The target is FabZ, the 3-hydroxyacyl-[acyl-carrier-protein] dehydratase from Bacillota.

Target sequence: MVVLNSDQIRALLPHRYPFLLLDRIIKLDPGKSATGIKNVTVNEPFFQGHFPTKSIMPGVLIVEALAQLTAVVYCTEFLGDKLDLKSIEEANIAEKVGYIAAIKNVKFKKIVVPGDQLVLIAHKIDSFGNLSNVNVSAFVNNELVVEGKLTVSQQG

Starting minibinder: GDDDDDEEDEEIQELQEEQAEQFKEYLKAYMKKNPSPSSLVRIQAQRIIKRAELLMEDYEEQQQ

This is the structural model for those sequences.
């Protein structure tokens, strides 16, 4: 079931504590789509300063997790089926991470709280030059919590 | 969905808009208190601030 574990994700992406928000990749079609997992816990550092009396995961961080999943989709394109930790480390892929140029039509459907497991989904729609559009969504207990579109800019 | 889902969706959108602005301010304060050598953490925080700005722009565009 686990396609990429946390060590492989850390080798693939430049993100680090406290802003690395992906625990596992459970489905992956390199360059096309991915499904990831984020377990939301009471120990997240961002709960300290965000509504002191009510622990709600900020929507912007759910979007950030989806952006990191989108980066997995793109970065693994360069690896194809060479997804073992050593191959990822040797490829030096973290330098190829692009940036989010636009966020469109994001709709938050449910709040996310400690104890929830986010199932994150990213699917590339199309590309125009160095820009790509990606549909993203997240679920808790098979219920939609967020959906939207990201536009990613890659530098060759 | 039905009428109740529509009202709940709007309340959640407004909450997340308020949270995006508040979280942006949280990250700015975080970067001031953590000038440590981890420039990567500062870059990540700045990236998330940009996410918040884009999300707030998207929300405003959806209202038009």

All structures and outcomes here are computed predictions, evaluated at the binding interface, rather than measurements.

## Variant 1: L15H and D58E

Next to the template, initially the starting minibinder, the L15H/D58E variant is predicted to bind far worse. Binder L15 only grazes the target, whereas D58 lies against target I103 and K104 and hydrogen-bonds to the backbone of N105 and V106. Glutamate may be too long for those bonds, but the variant cannot be placed reliably, so the cause stays uncertain.

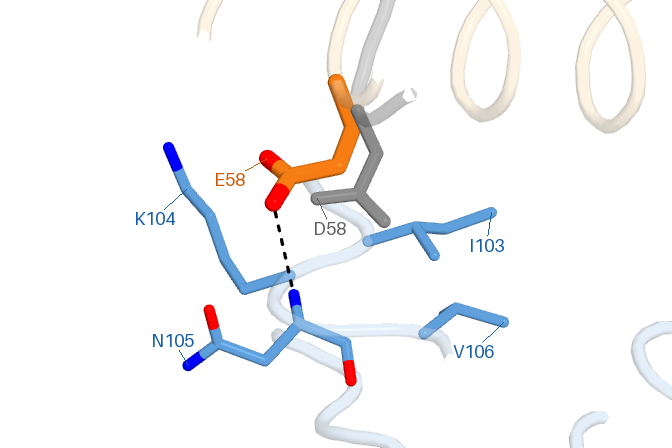
D58E beside target I103 to V106, with the old side chain gray, the new one orange and target residues blue. Here and below, any dashes link polar atoms that lie close in one sampled model; the text goes by what most predictions agree on, which may be fewer bonds.

## Variant 2: Q13Y and Q19E

Predicted affinity after Q13Y and Q19E stands below the template's. Binder Q13 hydrogen-bonds to the backbone of target F108, while tyrosine merely brushes this region. Binder E19 gains a backbone bond to target G59 but gives up contact with F51. Either loss could be responsible.

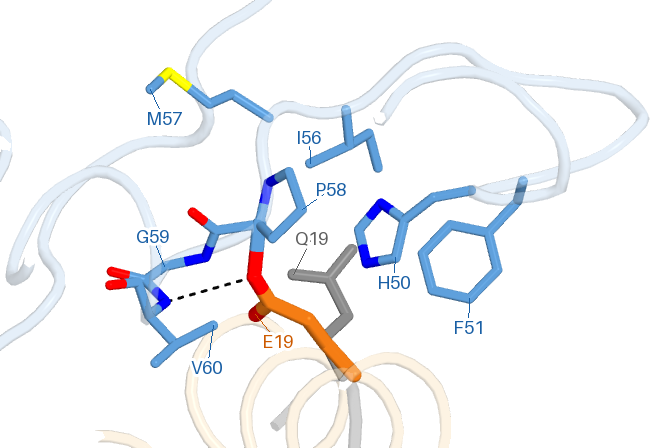
Q19E with target H50, F51 and G59.

## Variant 3: D9E and D58I

The binder with D9E and D58I is expected to underperform the template by a wide margin. Binder E9 preserves the salt bridge to target K109. Isoleucine at 58 still touches target I103, but its hydrocarbon side chain cannot hydrogen-bond to N105 and V106. Nearby, binder E61 loses its salt bridge to target K104. Position 58 is the likelier source of the decline.

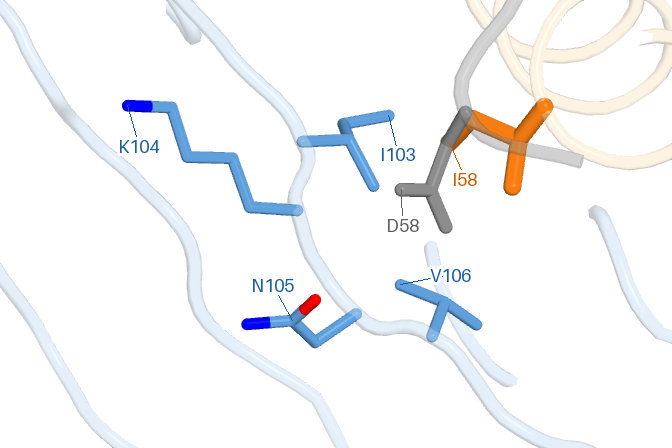
D58I with target I103 to V106.

## Variant 4: D9S and E61D

Next to the template, the D9S/E61D variant is modelled to bind about equally well, and is not kept. The binder's salt bridges to target K109 and K104 both disappear, while S9 gains a hydrogen bond to the backbone of target F108. These charge pairs seem dispensable, as is common where water competes for them.

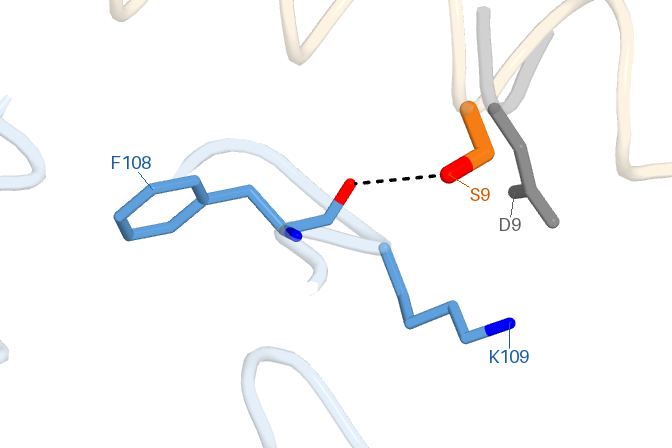
D9S with target F108 and K109.

## Variant 5: F23M and Q44N

Computed affinity after F23M and Q44N stands above the template's, and both changes are carried forward. Binder M23 keeps phenylalanine's contacts with target P58, V60 and L61, exchanging F46 for F51. The shorter N44 retains the hydrogen bond to the backbone of target R16. Flexible methionine may fit this hydrophobic patch more easily, although neither change is tested alone.

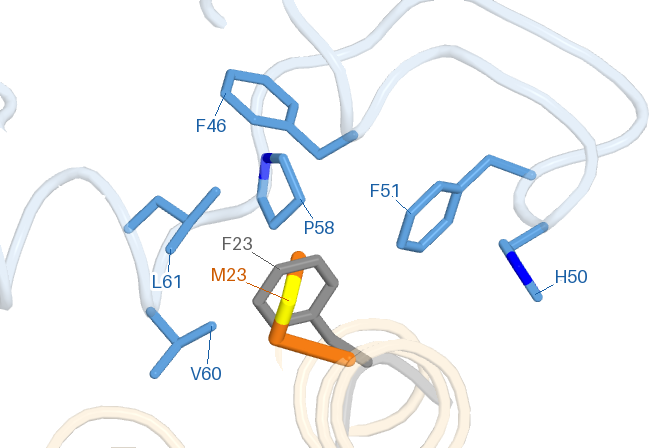
F23M among target F46, F51, P58, V60 and L61.

## Variant 6: Q13Y and L15V

The binder with Q13Y and L15V is predicted to underperform the template. Binder position 15 touches the target only lightly with either side chain, while Y13 again forfeits the backbone bond to target F108. Since both Q13Y variants decline, tyrosine is the natural suspect.

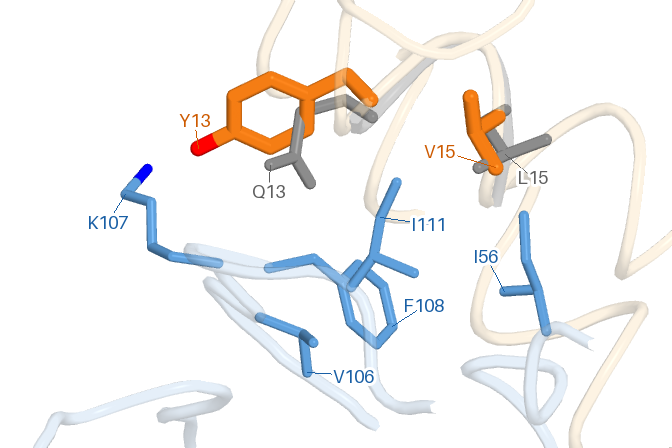
Q13Y and L15V with target I56, F108 and I111.

## Variant 7: R51W and E61K

Next to the template, the R51W/E61K variant is expected to bind worse. Binder W51 stays against target I100 but replaces the salt bridge to E64 with a hydrogen bond. Binder K61 cannot pair with the like-charged target K104. Losing that pair was tolerated in variant 4, so tryptophan's bulk or the charge reversal may matter more.

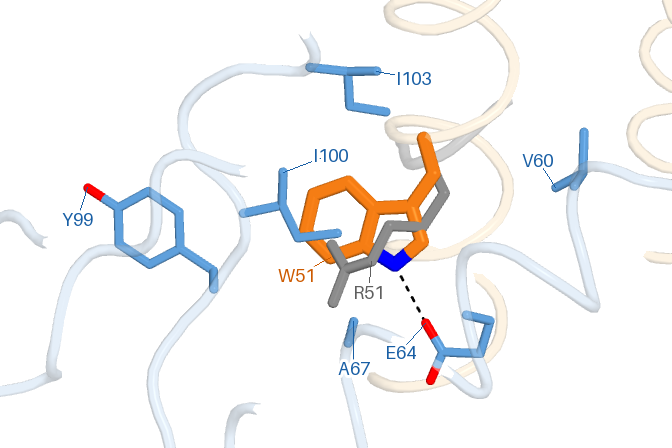
R51W with target E64 and I100.

## Variant 8: Y26W and L54M

Modelled affinity after Y26W and L54M stands above the template's, making this the new template. Binder Y26 touches target H50 and bonds to the P45 backbone; tryptophan instead covers F19, P45 and F46 and bonds to the Q48 backbone. Binder M54 adds target A101 and A102 to leucine's contacts with I100 and I103. Both plausibly bury more nonpolar surface.

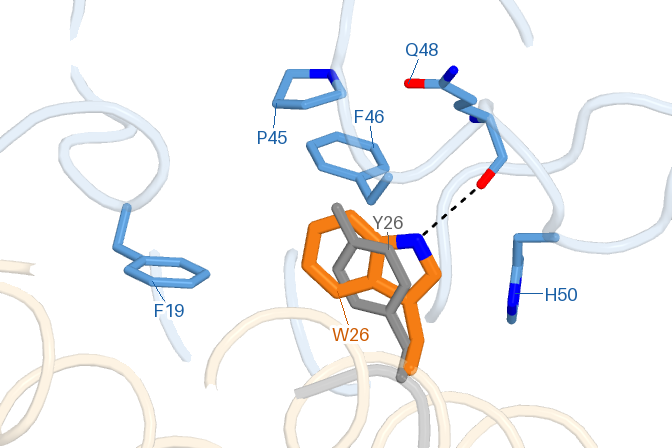
Y26W with target F19, P45, F46, Q48 and H50.

## Variant 9: Q22N and N44Q

The binder with Q22N and N44Q is predicted to roughly match the template, which stays. The shorter binder N22 withdraws from target F51, while Q44 bonds to the backbone of target P14 as well as R16. Either amide appears workable at 44, though a gain and a loss could be cancelling.

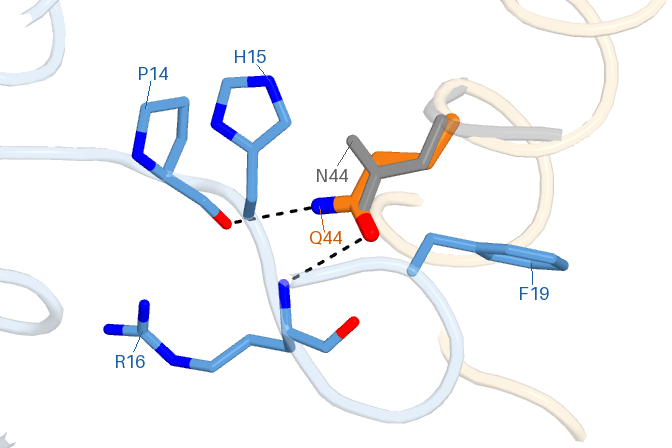
N44Q with target P14, H15, R16 and F19.

## Variant 10: M23L and A45F

Next to the template, the M23L/A45F variant is computed to bind far worse. Binder L23 keeps target V60 and L61 but no longer reaches F46 or P58. Binder F45 meets target P18 and F19, and binder Y30 loses those same partners. The new ring may displace existing packing rather than add to it.

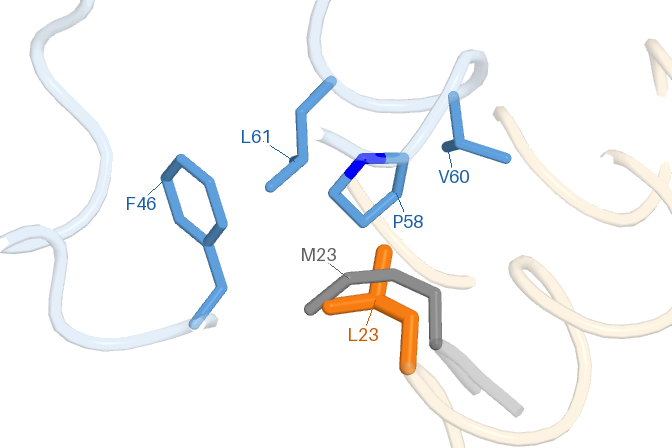
M23L with target F46, P58, V60 and L61.

## Variant 11: R51E and Q62S

Predicted affinity after R51E and Q62S stands about level with the template's, and neither is adopted. Binder E51 puts a like charge near target E64 while still touching I100, and S62 loses hydrogen bonds to target V106 and K107. The contacts do not explain this tolerance, but the salt bridge to E64 appears optional.

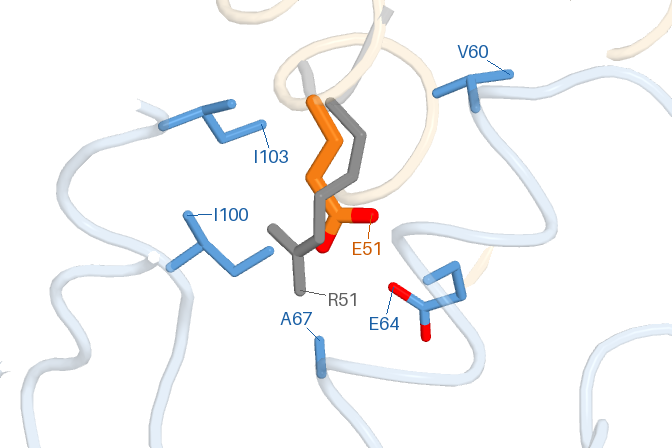
R51E with target E64 and I100.

## Variant 12: L27F and R47A

The binder with L27F and R47A is expected to fall far short of the template. Binder F27 touches target L61 in addition to F19, and A47 gives up only a faint contact near target G98. Elsewhere, binder Q19 loses its backbone bond to target I56, but it also does so in variants 9 and 11. The contacts leave this large drop unexplained.

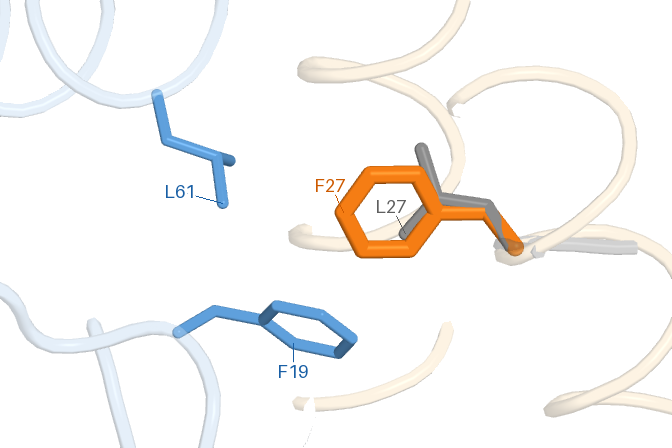
L27F with target F19 and L61.

## Variant 13: I48H and A52W

Next to the template, the I48H/A52W variant is modelled to bind far worse. Binder H48 gains a hydrogen bond to target E64 but leaves L61, which the much larger W52 now meets along with V60. Binder W26 loses target F19, and N44 loses its bond to target R16. Extra bulk or polarity here probably disturbs the surrounding fit.

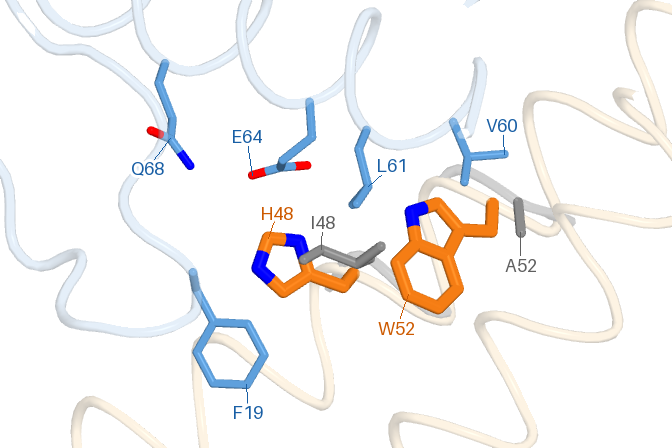
I48H and A52W with target F19, V60, L61 and E64.

## Variant 14: Q22R and L27F

Computed affinity after Q22R and L27F stands far below the template's. Binder R22 only skims target F51, and F27 loses leucine's contact with target F19. Both L27F variants drop sharply despite different contacts, which suggests the ring is poorly accommodated, though it is never tested alone.

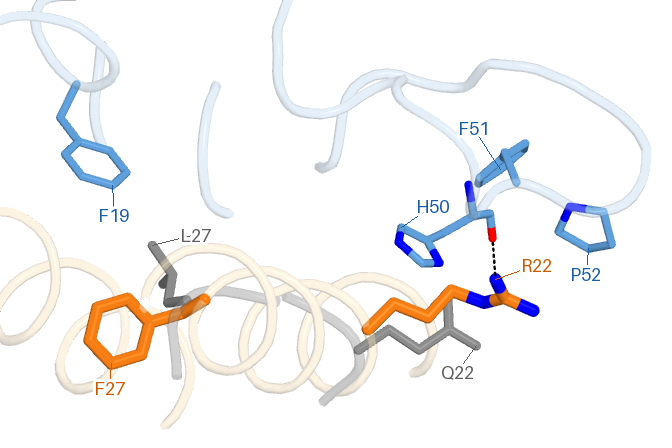
Q22R and L27F with target F19, H50, F51 and P52.

## Variant 15: R51K and Y59L

The binder with R51K and Y59L is predicted to outbind the template, and replaces it. Binder K51 keeps arginine's salt bridge to target E64 and contact with I100, and also lies along A67 and I103. Binder L59 reaches target F108, where tyrosine made no lasting contact. Added nonpolar packing from either could account for the gain.

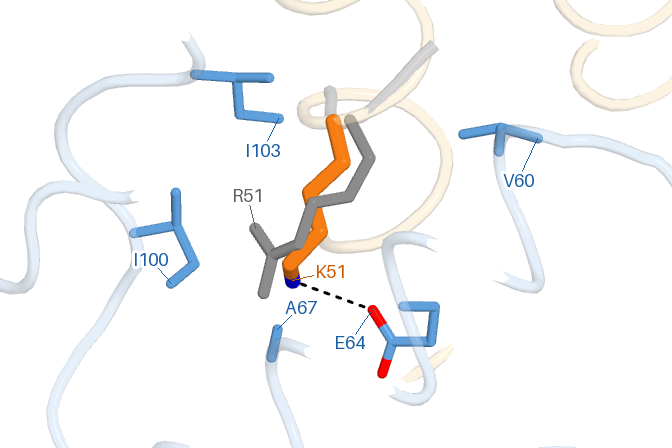
R51K with target E64, A67, I100 and I103.

## Variant 16: R47W and A52G

Next to the template, the R47W/A52G variant is expected to bind worse. Binder W47 trades a faint touch on target G98 for packing against P14 and H15, while G52, like alanine, just brushes target V60. The contacts offer no clear cause, though glycine's flexibility may destabilize the binder's second helix.

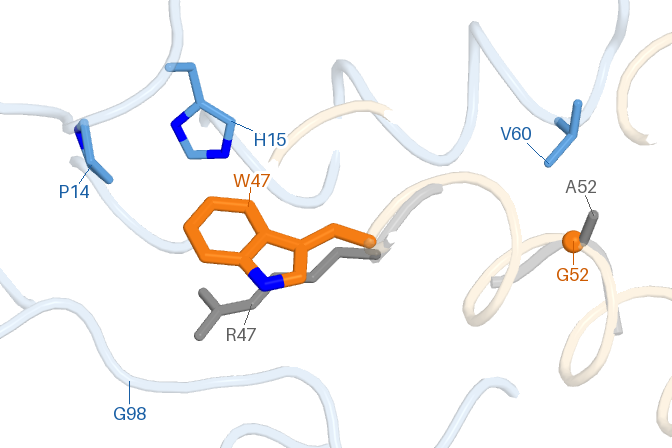
R47W and A52G with target P14, H15, V60 and G98.

## Variant 17: W26M and L59V

Modelled affinity after W26M and L59V stands far below the template's. Binder M26 keeps target F46 but abandons F19 and P45, and the shorter V59 no longer reaches target F108. Both changes shrink hydrophobic side chains, and the lost coverage probably explains the decline.

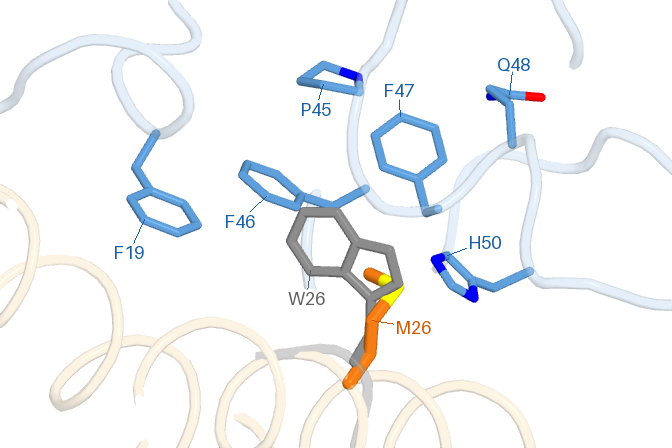
W26M with target F19, P45 and F46.

## What the target asks of a binder

The best design is variant 15, which carries F23M, Y26W, Q44N, R51K, L54M and Y59L and is predicted to bind far better than the start.

Final minibinder: GDDDDDEEDEEIQELQEEQAEQMKEWLKAYMKKNPSPSSLVRINAQRIIKKAEMLMEDLEEQQQ

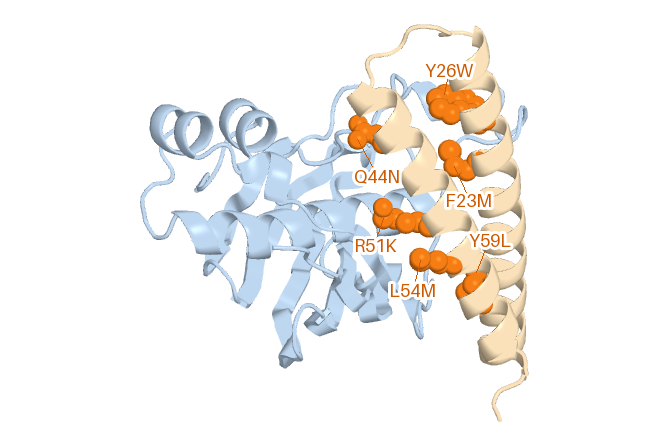
The final complex, with the target pale blue, the binder pale orange and the changed side chains as orange spheres.

The predictions favor closely fitted hydrophobic side chains over target F19, F46, P58, V60 and L61, supplied by binder M23, W26, L27 and I48, with small alanines at 45 and 52. They also favor binder K51 and M54 along target I100 to I103, and L59 against target F108.

Polar groups appear most useful facing the target's backbone: aspartate at binder 58 for target N105 and V106, and an amide at binder 44 for target R16. The salt bridges from binder 9, 51 and 61 seem less important.

The predictions disfavor replacing binder D58, shrinking W26 or L59, placing leucine at 23, histidine at 48 or glycine at 52, and adding aromatic bulk at 13, 27, 45, 47, 51 or 52. Because the changes come in pairs, each of these preferences remains an inference.